Client: Which surface of the target does this nanobody cover?

Consultant: The modelled site spans an exposed strand, neighbouring parts of two helices and the adjoining loops of the molybdopterin synthase sulfur carrier subunit from the Terrabacteria group. Nothing here is measured; structures and outcomes alike are computed predictions.

Client: I number residues sequentially along each chain, without an antibody scheme.

The target is: MNVTVKLFAQHRAAAGVSELEVGLAAGATARDAVAAVVERFGEIDPRGSMIAVNSRYAKPDQELAESDEVAILPPVSGG

The starting nanobody is: AVQLQASGGGFVQPGGSLRLSCAASGFTISTYGMGWFRQAPGKEREFVSYIDRSGDIRYYEDSVKGRFTISRDNSKNTVYLQMNSLRAEDTATYYCAASRSPTPRRGEGDYDYWGQGTQVTVSS

Each mutant is compared with the reference, the best design so far. What does T31D+P102L do?

Consultant: It changes the binder's Thr31 in CDR1 and Pro102 in CDR3. Their contacts are unknown, because the starting nanobody cannot be placed reliably on the target. The pair is predicted to weaken binding. The mutant has no dependable placement either, so contacts offer no explanation.

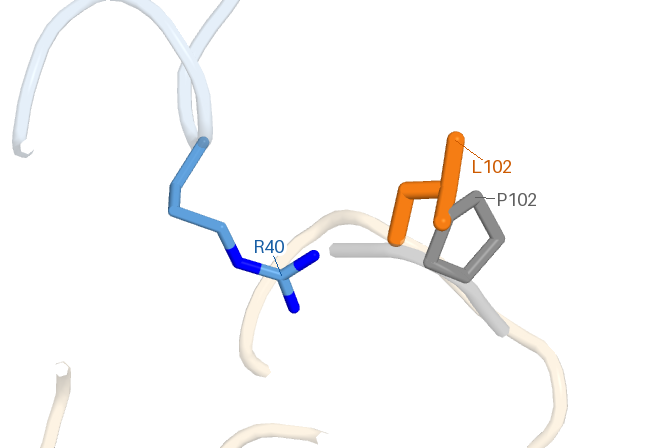
P102L near target Arg40, with the old side chain gray, the new one orange and the target blue. In every panel, a dashed line is a polar contact in that particular model; some don't hold up in repeat predictions, and the text doesn't count them.

Client: What about I57F+R58N?

Consultant: These are CDR2 neighbours, likewise without assignable partners. Computed binding goes down. The pose stays uncertain, and the effect of adding a ring cannot be separated from that of removing a charge.

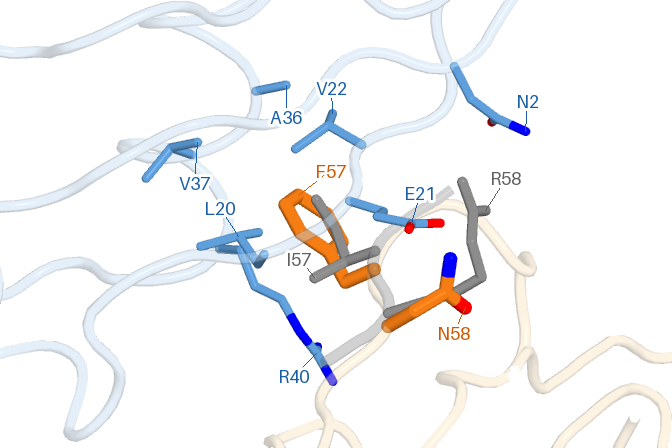
I57F+R58N with target Asn2, Leu20 to Val22, Ala36, Val37 and Arg40.

Client: How does S54I+T103V fare?

Consultant: Binder Ser54 in CDR2 and Thr103 in CDR3, whose contacts are also unknown, both become hydrophobic. This mutant is expected to be a weaker binder than the start. Again, there is no trustworthy structure to say why.

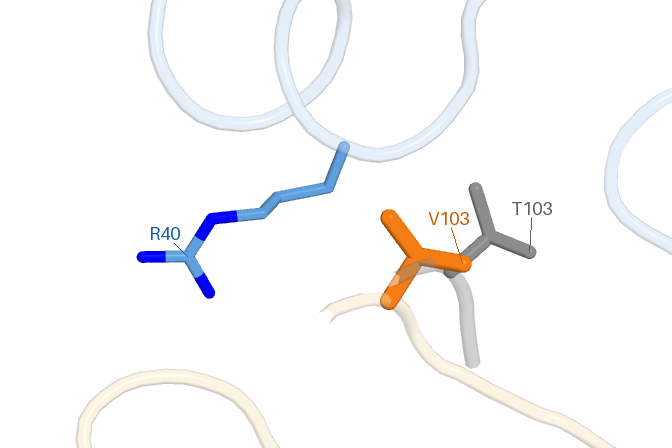
T103V near target Arg40.

Client: And G33D+D56R?

Consultant: Binder Gly33 in CDR1 becomes acidic, and Asp56 in CDR2 reverses its charge; neither has a known partner beforehand. The combination is predicted to improve binding and becomes the reference.

A well-defined complex now appears. Asp33 forms a salt bridge with target Arg40, while Arg56 forms one with target Glu39 and makes a backbone hydrogen bond to target Gly23. Matching the adjacent, opposite charges on that helix probably fixes the nanobody's orientation, though neither replacement can take the credit alone.

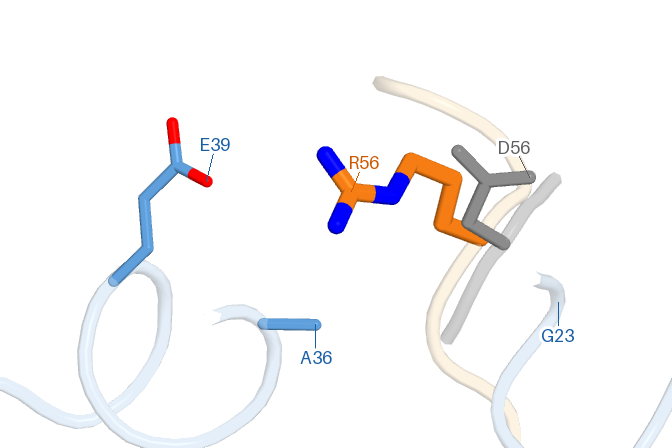
D56R with target Gly23, Ala36 and Glu39.

Client: With those carried forward, what happens with T103W?

Consultant: Binder Thr103 only grazes target Arg40. Tryptophan here is predicted to impair binding severely, and the pose becomes uncertain. The large ring may not fit between CDR3 and the target.

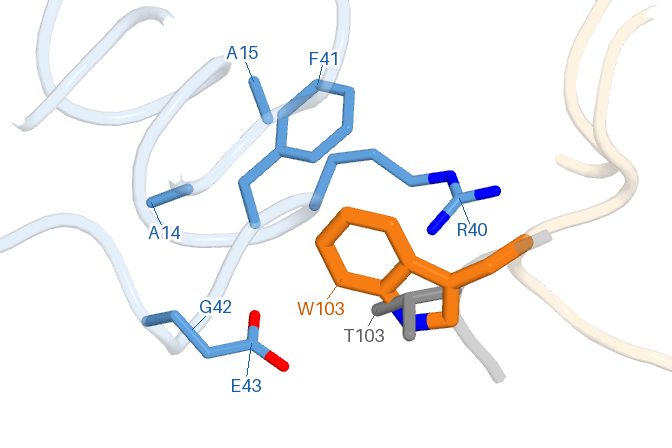
T103W with target Ala14, Ala15 and Arg40 to Glu43.

Client: What does Y59W do?

Consultant: Tyr59 in CDR2 rests against target Val17 and Leu20. Computed binding is essentially unchanged, so the reference keeps tyrosine. Tryptophan retains those contacts and also reaches target Phe41. This hydrophobic patch apparently accepts a larger ring without rewarding it.

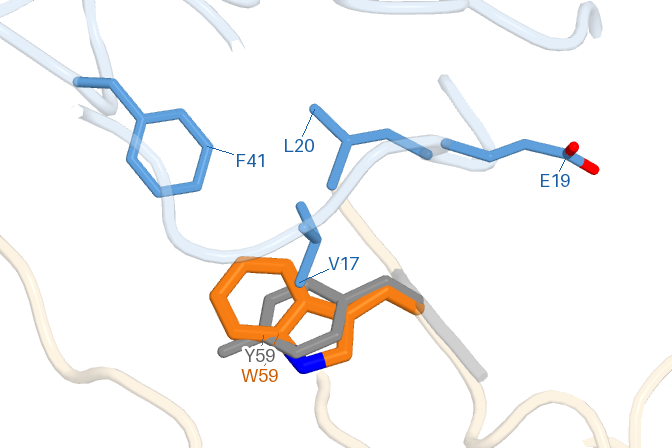
Y59W with target Val17, Glu19, Leu20 and Phe41.

Client: How about D33G+P102T?

Consultant: Binder Asp33 pairs with the charge of target Arg40, and the backbone of Pro102 hydrogen-bonds to the same arginine. The mutant is predicted to bind more weakly. It no longer settles into a reliable pose. Losing the salt bridge is a plausible cause, although a loop freed of proline's constraint could contribute.

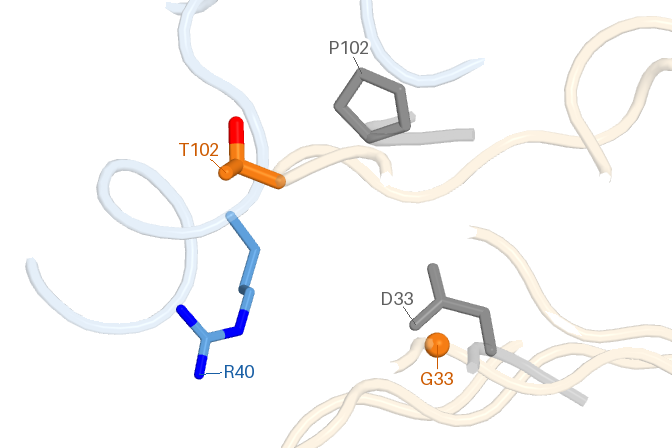
D33G+P102T around target Arg40.

Client: And D52W+Y59W?

Consultant: Asp52 in CDR2 lies against target Arg40, and Tyr59 against target Val17 and Leu20. Computed binding goes down sharply, leaving no credible placement. Since Y59W alone is tolerated, suspicion falls on D52W, which puts a bulky ring in place of a small acid beside the arginine.

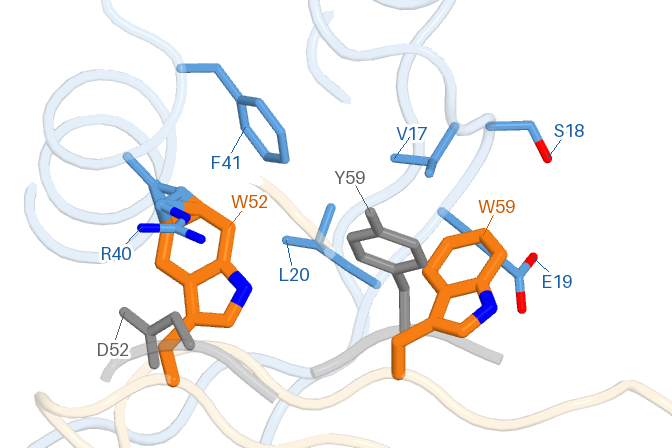
D52W+Y59W with target Val17 to Leu20, Arg40 and Phe41.

Client: What about P102Y by itself?

Consultant: Binder Pro102 meets target Arg40 through its backbone hydrogen bond. The replacement is predicted to leave binding about the same and is not kept. Tyrosine leans on Arg40 instead, and binder Asp52 gains a salt bridge to that arginine. These gains may offset the lost bond, so proline itself seems dispensable.

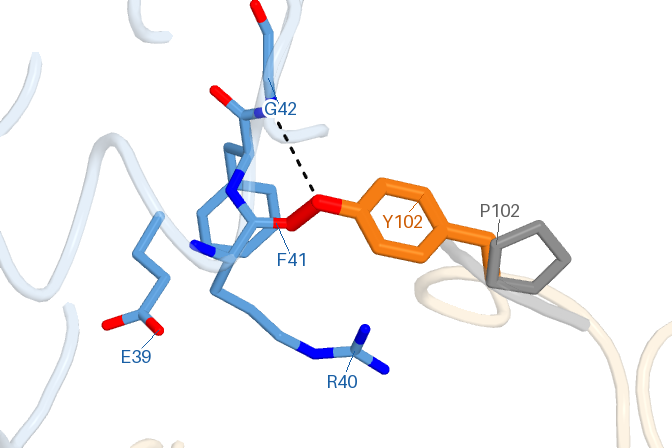
P102Y with target Glu39 to Gly42.

Client: How does T103S+P104V compare?

Consultant: Thr103 and Pro104 in CDR3 both just brush target Arg40. The pair is predicted to strengthen binding, and both replacements join the reference.

Ser103 now sits against target Ala15. Val104 makes a backbone-to-backbone hydrogen bond with Ala15 and nestles against target Val17 and Phe41. Meanwhile, binder Tyr59 and Lys65 lose their packing against target Leu20 and Glu19, respectively. Unlike proline, valine has a backbone NH to donate, and the smaller serine may let the loop approach, but their contributions are not separated.

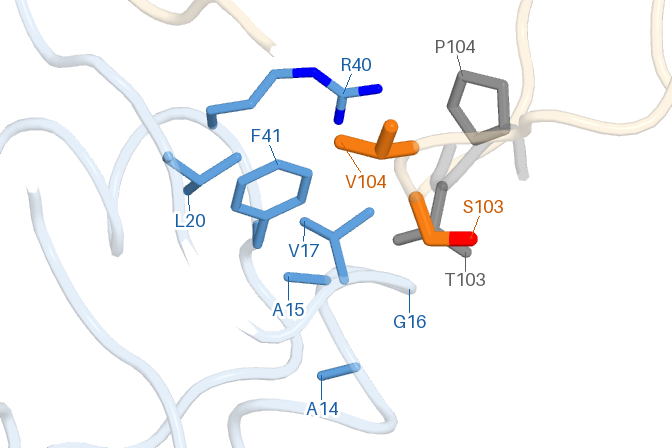
T103S+P104V, with the old binder laid onto the new pose, near target Ala14 to Val17, Leu20, Arg40 and Phe41.

Client: What happens with R56Y+S103L?

Consultant: Binder Arg56 pairs with target Glu39, touches Ala36 and bonds to the backbone of Gly23; binder Ser103 touches target Ala15. The mutant is expected to be a much weaker binder.

Tyr56 keeps the backbone bond and lies against Gly23, but loses Glu39 and Ala36. Leu103 still touches Ala15, yet the backbone bonds from binder Ser101 to target Arg40 and from binder Val104 to Ala15 disappear. A missing charge pair and a crowded CDR3 could both contribute, outweighing a new salt bridge from binder Asp52 to Arg40.

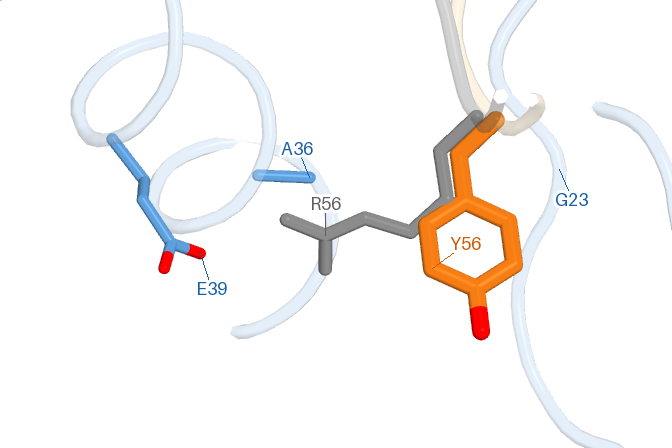
R56Y with target Gly23, Ala36 and Glu39.

Client: And T28S?

Consultant: Thr28 in CDR1 has no persistent contact with the target. Computed binding holds about level, and the reference stays. Serine finds no partner either, so the lost methyl group probably matters little.

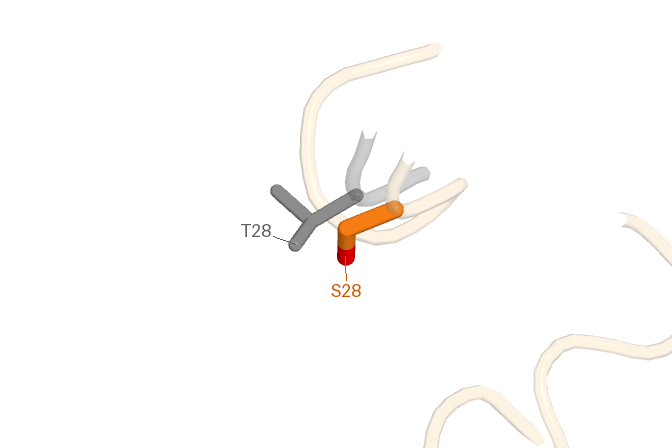
T28S, with no target residue near enough to draw.

Client: What does R105P do?

Consultant: Arg105 in CDR3 also lacks a lasting target contact. This mutant is predicted to bind more tightly and becomes the reference. Proline makes no stable contact itself, but binder Ser103 gains a backbone hydrogen bond to target Arg40. Proline restricts the backbone, so it may hold the loop in a shape that suits its neighbours' interactions.

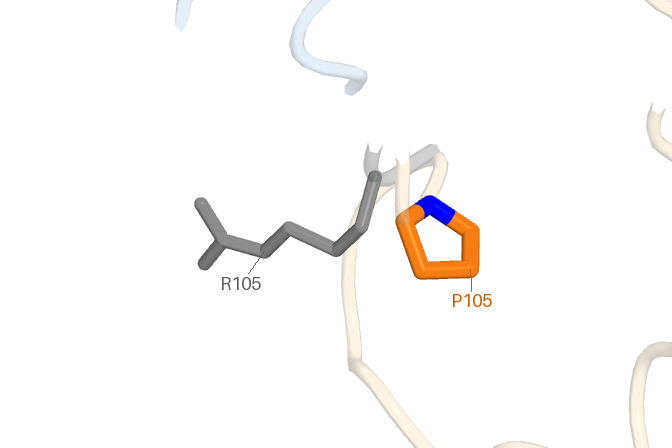
R105P, with no target residue close enough to show.

Client: How about D33T+R58N?

Consultant: Binder Asp33 holds its salt bridge to target Arg40. Binder Arg58 hydrogen-bonds to target Asn2 and engages target Glu21 through a salt bridge, packing and backbone pairing. The replacements are predicted to weaken binding greatly.

Thr33 hardly reaches Arg40, and Asn58 keeps only the backbone bond. Binder Ile57 loses target Phe41 and binder Ser103 loses target Ala15, although binder Asp52 gains a salt bridge to Arg40. Removing complementary charges at both helix and strand is the likely cost.

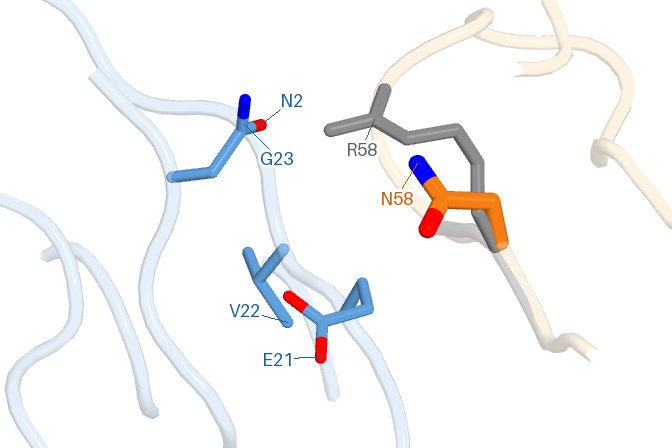
R58N with target Asn2 and Glu21 to Gly23.

Client: And D33T+S103N?

Consultant: Binder Asp33 again starts paired with target Arg40, while Ser103 touches target Ala15 and bonds to Arg40 through its backbone. Computed binding goes down steeply.

Asn103 preserves serine's contacts, but Thr33 only skims Arg40, and binder Arg56 and Ile57 slip off target Ala36 and Val37, respectively. That points toward the lost acid, without clearing the larger asparagine.

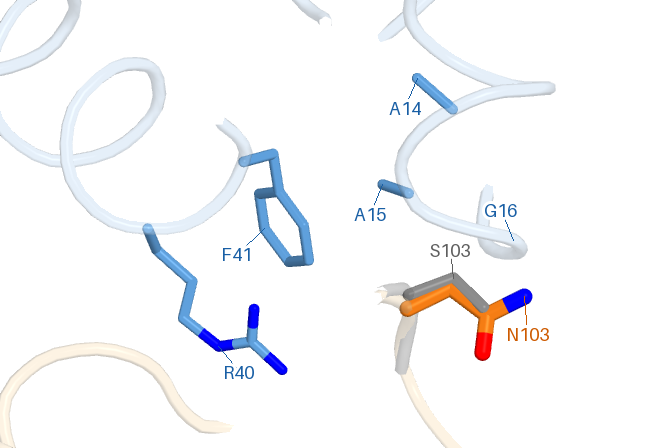
S103N with target Ala14 to Gly16, Arg40 and Phe41.

Client: What about Y59M+P102E?

Consultant: Binder Tyr59 rests on target Val17, and Pro102 makes its backbone bond to target Arg40. The pair is predicted to impair binding. Both new residues keep those contacts, while binder Ile57 loses target Ala36. So small a change does not clearly explain the result or single out either replacement.

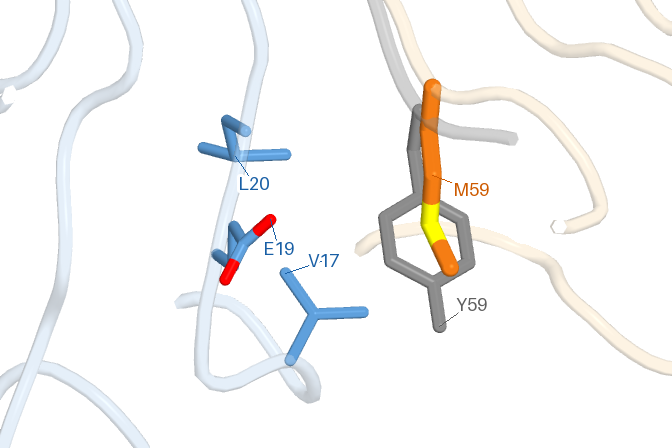
Y59M with target Val17, Glu19 and Leu20.

Client: Which design comes out best overall?

Consultant: The one carrying G33D+D56R+T103S+P104V+R105P. It is expected to be a much stronger binder than the start, and its interface is modelled with confidence.

Its sequence is: AVQLQASGGGFVQPGGSLRLSCAASGFTISTYDMGWFRQAPGKEREFVSYIDRSGRIRYYEDSVKGRFTISRDNSKNTVYLQMNSLRAEDTATYYCAASRSPSVPRGEGDYDYWGQGTQVTVSS

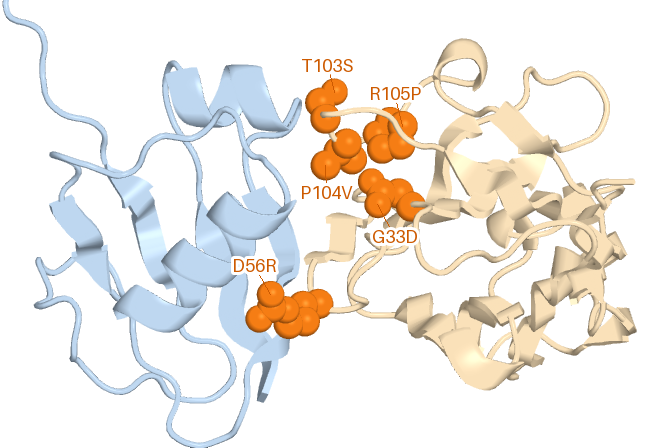
The whole final complex, with the target pale blue, the binder pale orange and side chains that differ from the start as orange spheres.

Client: So what does this target want from a binder?

Consultant: The predictions favor surrounding target Arg40. The binder supplies an acid at 33, a hydrogen bond from Tyr50, the compact Asp52 and backbone bonds from residues 101 to 103, although its Arg53 leaves a like charge nearby. They also favor positive side chains facing the target's acids: Arg56 for Glu39, Arg58 for Glu21 and framework Lys65 for Glu19. Framework Tyr60 hydrogen-bonds to Glu21 too.

CDR2 pairs its backbone with the target strand at Glu21 and Gly23, while its hydrophobic Ile57 fits among target Leu20, Val22, Ala36, Val37 and Phe41. Binder Tyr59, Val104 and Arg106 cover target Val17. In CDR3, the favored arrangement is a small residue at 103, a hydrophobic one with a free backbone NH at 104, and proline at 105.

The predictions argue against bulk at binder positions 52 and 103, and against removing the charges at 33, 56 and 58. Apart from tryptophan at 103, those warnings rest on paired replacements, so the overall pattern is better supported than any one position's share in it.